The starting design was a nanobody that sat against a largely helical patch of a TAL effector repeat-containing protein from Xanthomonas, touching it with all three CDR loops and part of its framework. All structures and binding effects described here were predicted by computation, and none was measured in a laboratory.

Target sequence: GKQWSGARALEALLTKAGELRGPPLQLDTGQLLKIAKRGGVTAVEAVHASRNALTGDPLNLTPAQVVAIASNNGGKQALETVQRLLPVLCQAHGLPPAQVVAIASH

Starting nanobody: EVQLVESGGGLVQPGRSLTLSCAASGFTFSDDVSGWYRQAPGKQRELVAAIIGDFKFYADSVKGRFTISRDNAKNSIYLQMNSLRPEDTALYYCARSGREGYRGIIVWGQGTQVTVSS

Predicted complex (target, then binder):
Amino acid sequence: GKQWSGARALEALLTKAGELRGPPLQLDTGQLLKIAKRGGVTAVEAVHASRNALTGDPLNLTPAQVVAIASNNGGKQALETVQRLLPVLCQAHGLPPAQVVAIASH
Amino acid sequence: EVQLVESGGGLVQPGRSLTLSCAASGFTFSDDVSGWYRQAPGKQRELVAAIIGDFKFYADSVKGRFTISRDNAKNSIYLQMNSLRPEDTALYYCARSGREGYRGIIVWGQGTQVTVSS
């Protein structure tokens, strides 16, 4: 599909980059561009809005994992799915968190 | 205190060129996410050009006529505007991002007016 909308994604980066470059994610320029180009405006906004929840308890995702999930067509939806299902799959069903993240990053 | 200072606007005839400059003072921005916006009376602000790392973006309305560039040694970004048209008339704003901390939000200039008389 047409998930990339260049102007809108870059506009979101301009307004969010300062916070995304800081804690907790501390993203570099290449990571910011990757999210915007592959995940589009919706992924940039979702990463920003959920940055504390994604990296804090109970999810404890690394910045690299967040970028990997977000930098795909449908990255917003993938981030939301991880937030909802990771505790259940890992705690209730014994799946390693890294496997759940790898699946979500497709 | 961090400030962005735009310059280079003015009144020009159609077909002419202008170079806009945006210099940061009070803090050095290197490898930032930066861009130029414009807003004409009665219209929404629009992103005209952006630069992130080596990647450059241009709105369709200005492709081939405008060029964005960065000079880190001068802590500045530029917008070269060629073949100006009356519809390019607007207040042009520089926007530059900083790192979180004391400069973790986007910084805006006050704008420089570009008027292309017809």

Residues are numbered sequentially along each chain, without an antibody numbering scheme. The target's L14 lay among three binder side chains: V33 of CDR1, Y37 of the framework and I106 of CDR3. These also reached target L13, E11 and T15, respectively. In CDR2, I52, F55 and F57 together covered target G6, A7, L10, T29 and L33, while framework L47 also rested on target A7. The backbone of binder D31 made hydrogen bonds to target R21 and T29, and binder E100 lay against target E19 and G22. This design was the first incumbent, the best so far, from which each variant was made and against which it was judged.

## Variant 1: G35→L

G35→L, in CDR1, was predicted to be very harmful. The glycine had only grazed target L14, and with leucine there the nanobody could not be placed confidently on the target. Two leucines often pack well together, but these may have had too little room to do so.

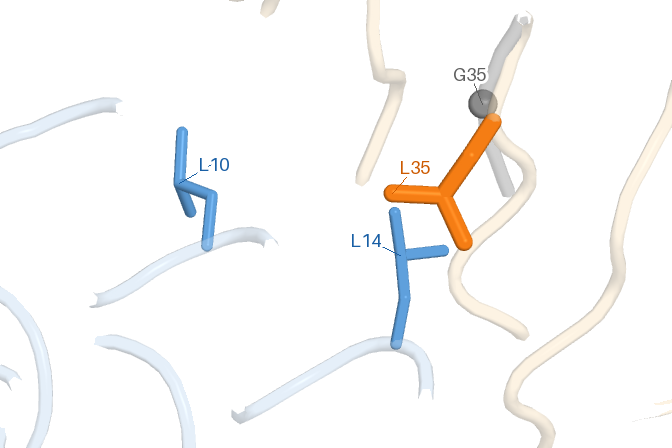
G35→L laid onto the earlier design's pose, with the old residue in gray, the new one in orange and target L10 and L14 in blue. Each close-up shows one of several predicted models, with close polar atoms joined by dashes; the text goes by what most predictions agree on, which may be fewer bonds.

## Variant 2: R99→T

The CDR3 replacement R99→T was inferior by the score. Arginine had made only faint contact with target G18, and the threonine variant had no reliable pose. So small a contact explains little, although a short, branched side chain might have changed the loop's shape.

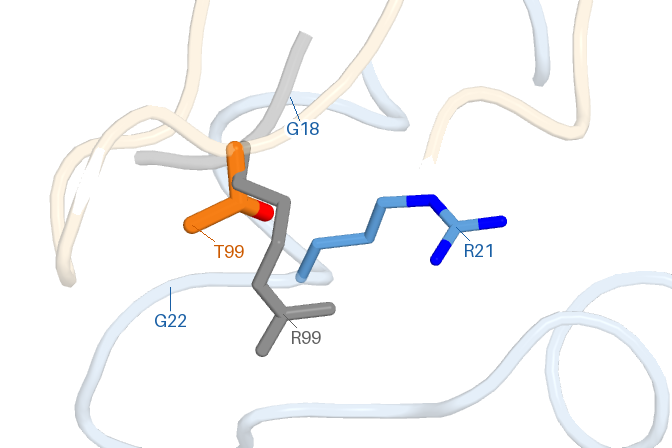
R99→T with target G18, R21 and G22.

## Variant 3: G35→Y

By the score, G35→Y was far inferior to the incumbent. The glycine's light touch on target L14 gave way to an uncertain binding arrangement. With both an aliphatic and an aromatic side chain faring badly here, bulk seemed the likely problem.

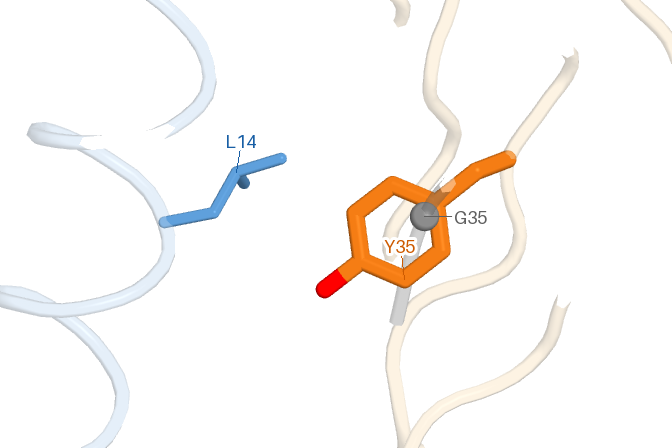
G35→Y with target L14.

## Variant 4: G104→N

In CDR3, G104→N was predicted to do substantial harm. The glycine had just brushed target E19, and no dependable complex emerged with asparagine. Although an amide can donate a hydrogen bond to glutamate, the loop may have needed glycine's small size or unusual backbone freedom more.

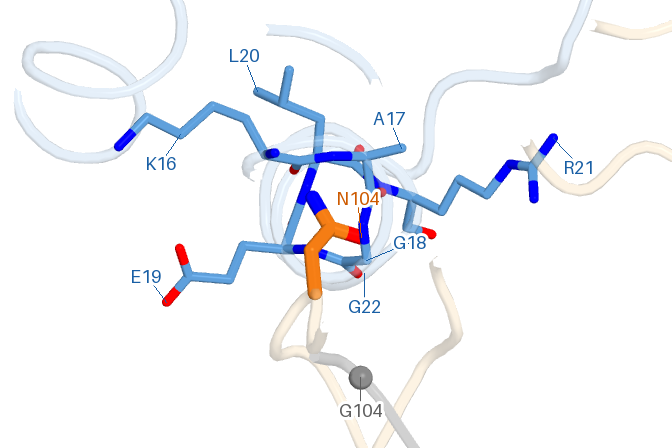
G104→N laid onto the earlier design's pose, with target residues K16 through G22.

## Variant 5: G104→L

G104→L was far inferior by the score as well. The marginal contact with target E19 was again exchanged for an unresolved pose. Polar and nonpolar replacements had now met the same fate, which suggested that losing glycine mattered more than the chemistry put in its place.

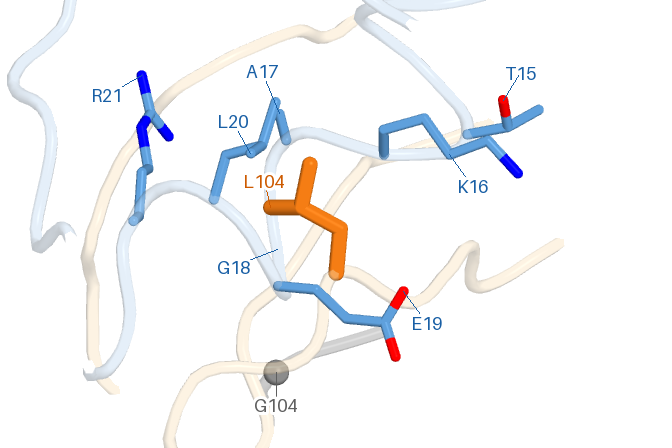
G104→L laid onto the earlier design's pose, with target residues T15 through R21.

## Variant 6: G98→T

The prediction for G98→T, also in CDR3, was a harmful one. This glycine had been at the edge of contact with target G18, and the variant's position on the target was uncertain. Threonine branches close to the backbone, so it may have restricted a bend that glycine allowed.

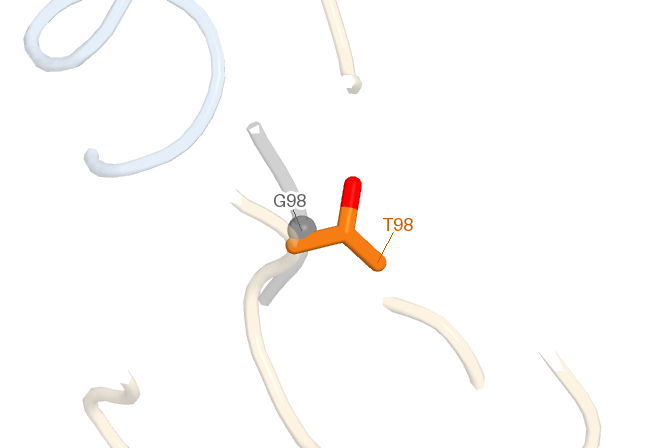
G98→T, with no target residue near enough to be drawn.

## Variant 7: A95→W

A95→W, at the base of CDR3, was predicted to be strongly harmful. Alanine's methyl group had scarcely reached target L14, and the tryptophan variant yielded no trustworthy pose. As at binder position 35, a light contact with this leucine probably did not mean there was a cavity to fill.

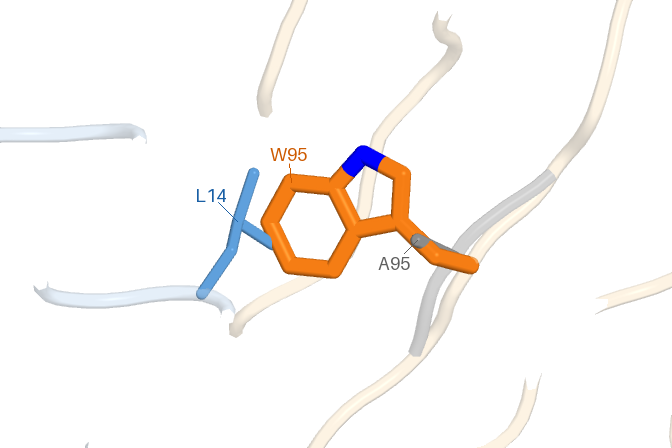
A95→W laid onto the earlier design's pose, with target L14.

## Variant 8: I52→N

With I52→N in CDR2, the design was far inferior by the score. Isoleucine had packed against target T29 and L33, whereas the asparagine variant could not be positioned with confidence. The two side chains are broadly similar in size, so the likely cost was putting a polar amide against a mostly nonpolar surface.

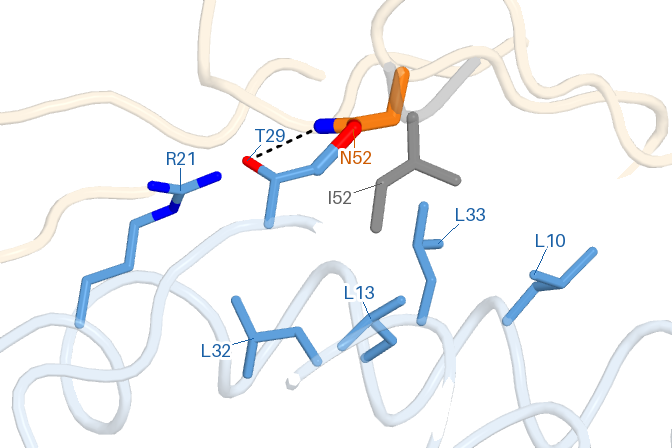
I52→N with target L10, L13, R21, T29, L32 and L33.

## Variant 9: S97→F

S97→F, in CDR3, was predicted to be very harmful. Serine had lightly touched target L14 and A17, and phenylalanine left the complex without a well-defined arrangement. Those nonpolar neighbours could suit an aromatic ring chemically, but the space beside the helix was probably too tight.

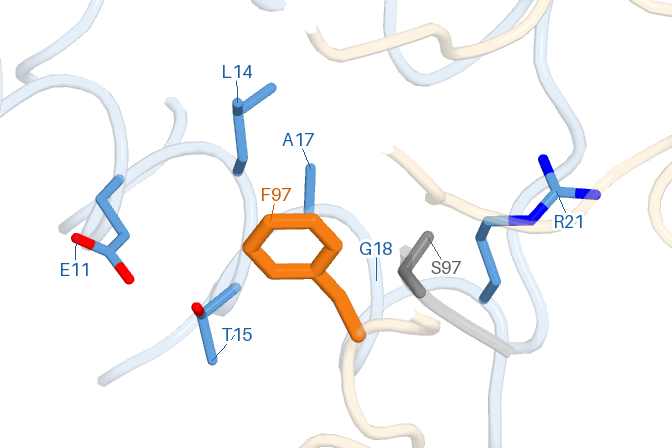
S97→F with target E11, L14, T15, A17, G18 and R21.

## Variant 10: S97→W

S97→W was inferior by the score, so the starting design remained the incumbent. Serine's slight contacts with target L14 and A17 again gave way to an unreliable pose. Both rings may have crowded the site, though the contacts did not explain why the larger tryptophan cost less than phenylalanine.

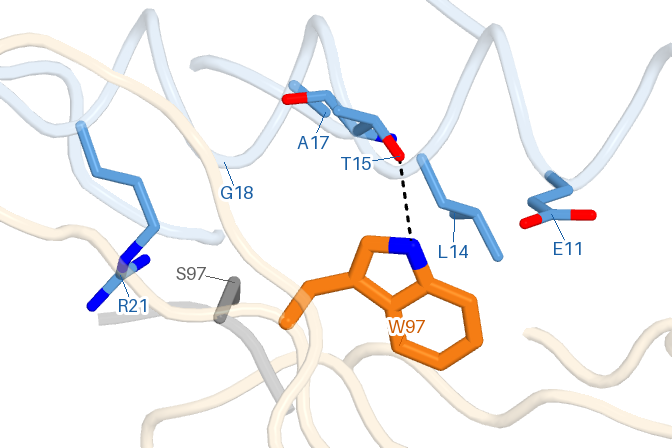
S97→W with target E11, L14, T15, A17, G18 and R21.

## Variant 11: Y102→G

The CDR3 replacement Y102→G was predicted to be helpful, and this variant became the incumbent. Tyrosine had made no consistent contact with the target. Glycine came just within reach of target E19, and binder R99 now packed against target G18. The benefit was plausibly indirect: removing a large ring and freeing the backbone may have let the loop settle closer to the helix.

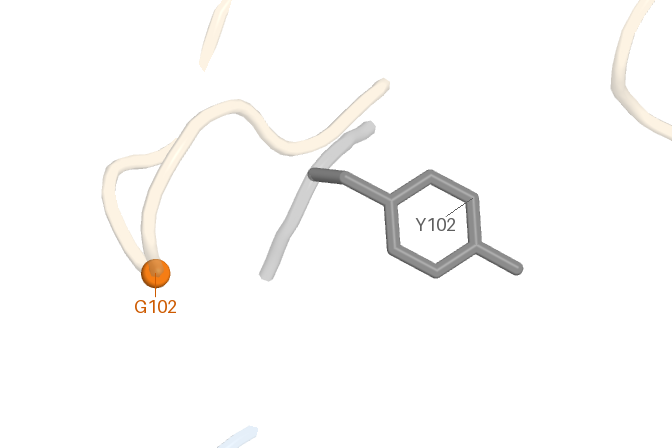
Y102→G with the old binder laid onto the new pose and no target residue near enough to be drawn.

## Variant 12: F57→W

F57→W, in CDR2, was superior by the score and was carried forward with Y102→G. Phenylalanine had rested on target A7 and L10, and tryptophan met the same pair, so no new partner accounted for the gain. The broader indole ring may simply have covered this patch better, since an alanine on a helix leaves space for a flat ring to lie close.

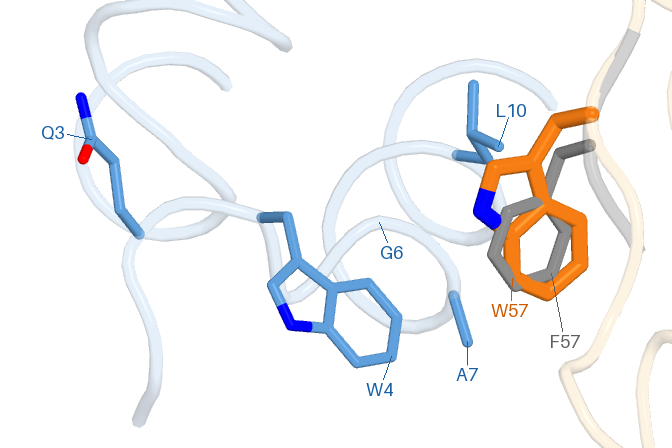
F57→W with target Q3, W4, G6, A7 and L10.

## Variant 13: S97→F

Made this time in the incumbent carrying G102 and W57, S97→F was again predicted to be very harmful. Serine by now packed against target L14, and phenylalanine once more produced no credible pose. The two accepted replacements had apparently opened no room for a ring here.

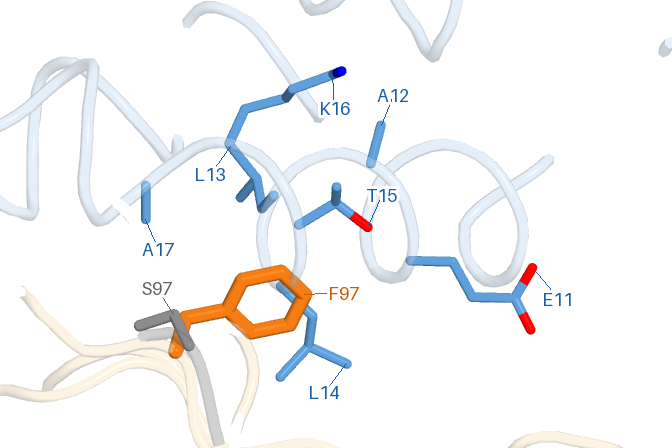
S97→F laid onto the earlier design's pose, with target residues E11 through A17.

## Variant 14: I106→L

I106→L, in CDR3, was superior by the score and joined Y102→G/F57→W in the incumbent. Both isoleucine and leucine packed against target L14, but contacts shifted elsewhere. Binder D32 gained a hydrogen bond to target T29, binder V33 traded target L13 for A17, and binder L47 reached target L14. Meanwhile, binder D31 lost its backbone hydrogen bond to target R21, and binder S97 stopped packing against target L14.

Leucine has the same atoms as isoleucine but branches one carbon farther from the backbone. That change of shape may have let the whole binding face seat a little differently.

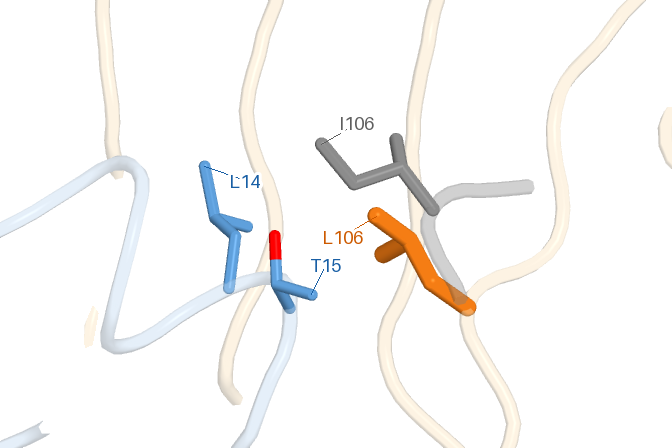
I106→L with target L14 and T15.

## Variant 15: V33→S

In CDR1, V33→S was predicted to be harmful. Valine had lain against target L14 and A17, while serine instead formed a hydrogen bond to target R21. Binder R45 gained a salt bridge with target E11, binder R99 met target R21, and binder L106 moved from target L14 to T15. The hydrogen bonds from binder D32 to target T29 and from binder S97 to the backbone of target G18 disappeared. The new polar contacts apparently could not make up for those bonds and the nonpolar packing lost around target L14.

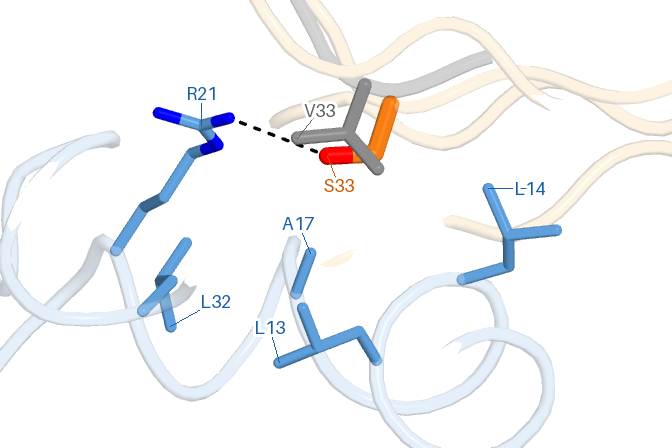
V33→S with target L13, L14, A17, R21 and L32.

## Variant 16: W57→D

W57→D left the design far inferior by the score. Tryptophan had covered target G6, A7 and L10 in the incumbent, and aspartate kept only G6 and L10. Binder D31 regained its backbone hydrogen bond to target R21, and binder V33 and A50 picked up target L13 and L10, respectively, but binder D32 and S97 lost their hydrogen bonds. The likeliest cost was exchanging a broad ring for a small charged group, which would have to shed water to lie on this nonpolar patch.

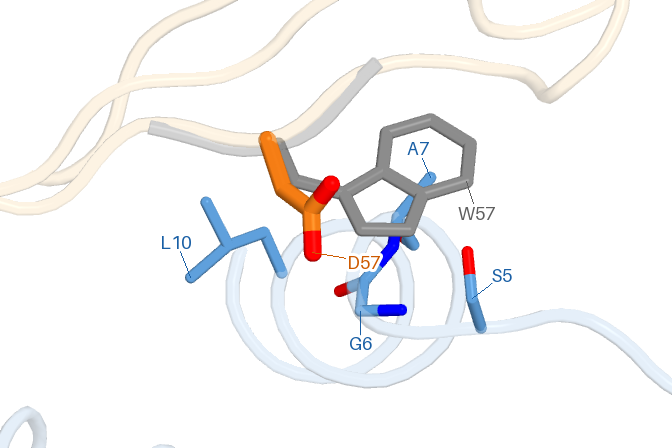
W57→D with the old binder laid onto the new pose, showing target S5, G6, A7 and L10.

## Variant 17: S97→G

Removing a side chain with S97→G was predicted to be harmful. Serine had made a hydrogen bond to the backbone of target G18, whereas glycine merely skimmed target L14. Together with the aromatic replacements, this suggested that the position suited a residue small enough to fit yet able to offer a hydrogen bond.

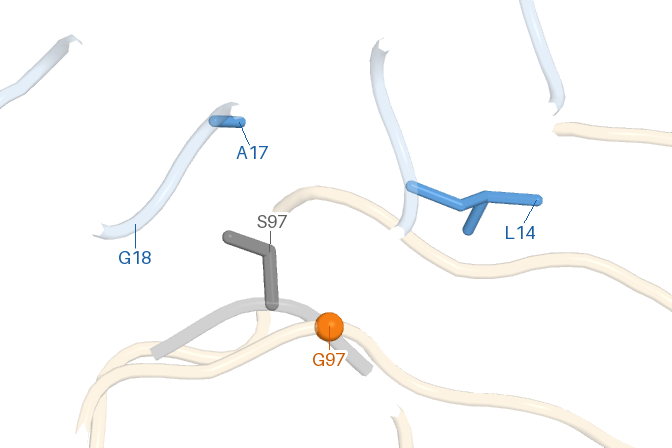
S97→G with target L14, A17 and G18.

## Variant 18: V33→W

By the score, V33→W was far inferior to the incumbent. Where valine had touched target L14 and A17, tryptophan packed against target L10, L13 and L14 and formed a hydrogen bond to the backbone of that L10. However, binder I52 lost its packing with target L13 and L33, and binder D32 lost its hydrogen bond to target T29. The large ring seemed to make its own contacts by displacing those of its neighbours.

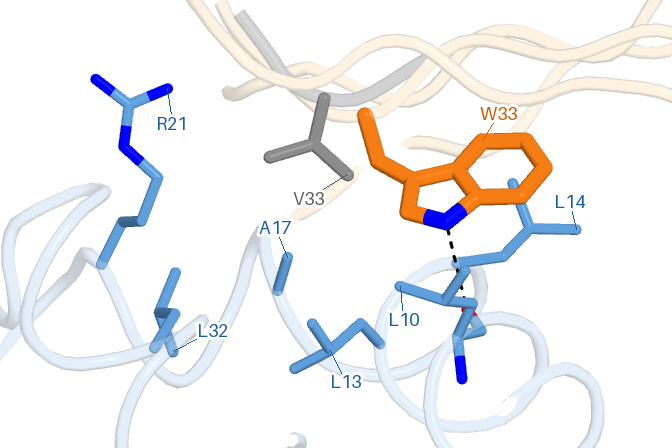
V33→W with target L10, L13, L14, A17, R21 and L32.

## The resulting design

The best design overall was variant 14, carrying F57→W/Y102→G/I106→L. It was far superior to the start by the score, and its interface was predicted with confidence.

Final nanobody: EVQLVESGGGLVQPGRSLTLSCAASGFTFSDDVSGWYRQAPGKQRELVAAIIGDFKWYADSVKGRFTISRDNAKNSIYLQMNSLRPEDTALYYCARSGREGGRGILVWGQGTQVTVSS

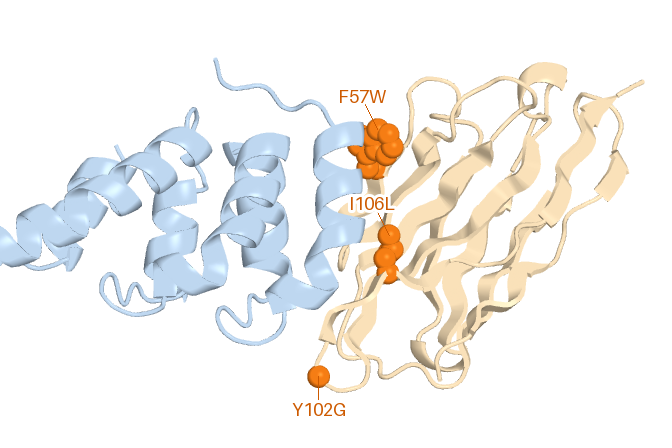
The whole final complex, with the target in pale blue, the binder in pale orange and the replacements F57→W/Y102→G/I106→L as orange spheres.

## What this target wants from a binder

The predictions favored a closely fitted nonpolar core. Binder V33, Y37, L47 and L106 gathered around target L14, with valine preferred to serine or tryptophan at position 33 and leucine to isoleucine at 106. CDR2 extended that surface: I52 met target L13 and L33, F55 met target W4, L33 and K37, and W57 covered target G6, A7 and L10. A hydrophobic side chain suited binder position 52, and a broad aromatic ring suited 57. Binder Y37, L47 and F55 were never varied, so their roles were inferred from contacts alone.

Polar contacts bordered this core in the final model. Binder D31 and D32, also unvaried, formed salt bridges with target R21, and D32 made a hydrogen bond to target T29. In CDR3, S97 and R99 made hydrogen bonds to the backbone of target G18, and the backbone of binder G104 made one to target E19. In that loop, the predictions favored serine at 97, arginine at 99 and glycine at 98, 102 and 104.

They argued against added bulk at binder positions 35, 95, 97 and 104, and against small polar or charged replacements at 33, 52 and 57. Enlarging a residue that only grazed the target never helped. The predictions favored keeping the small residues beside the helix small and refining the shape of the nonpolar side chains that already fitted.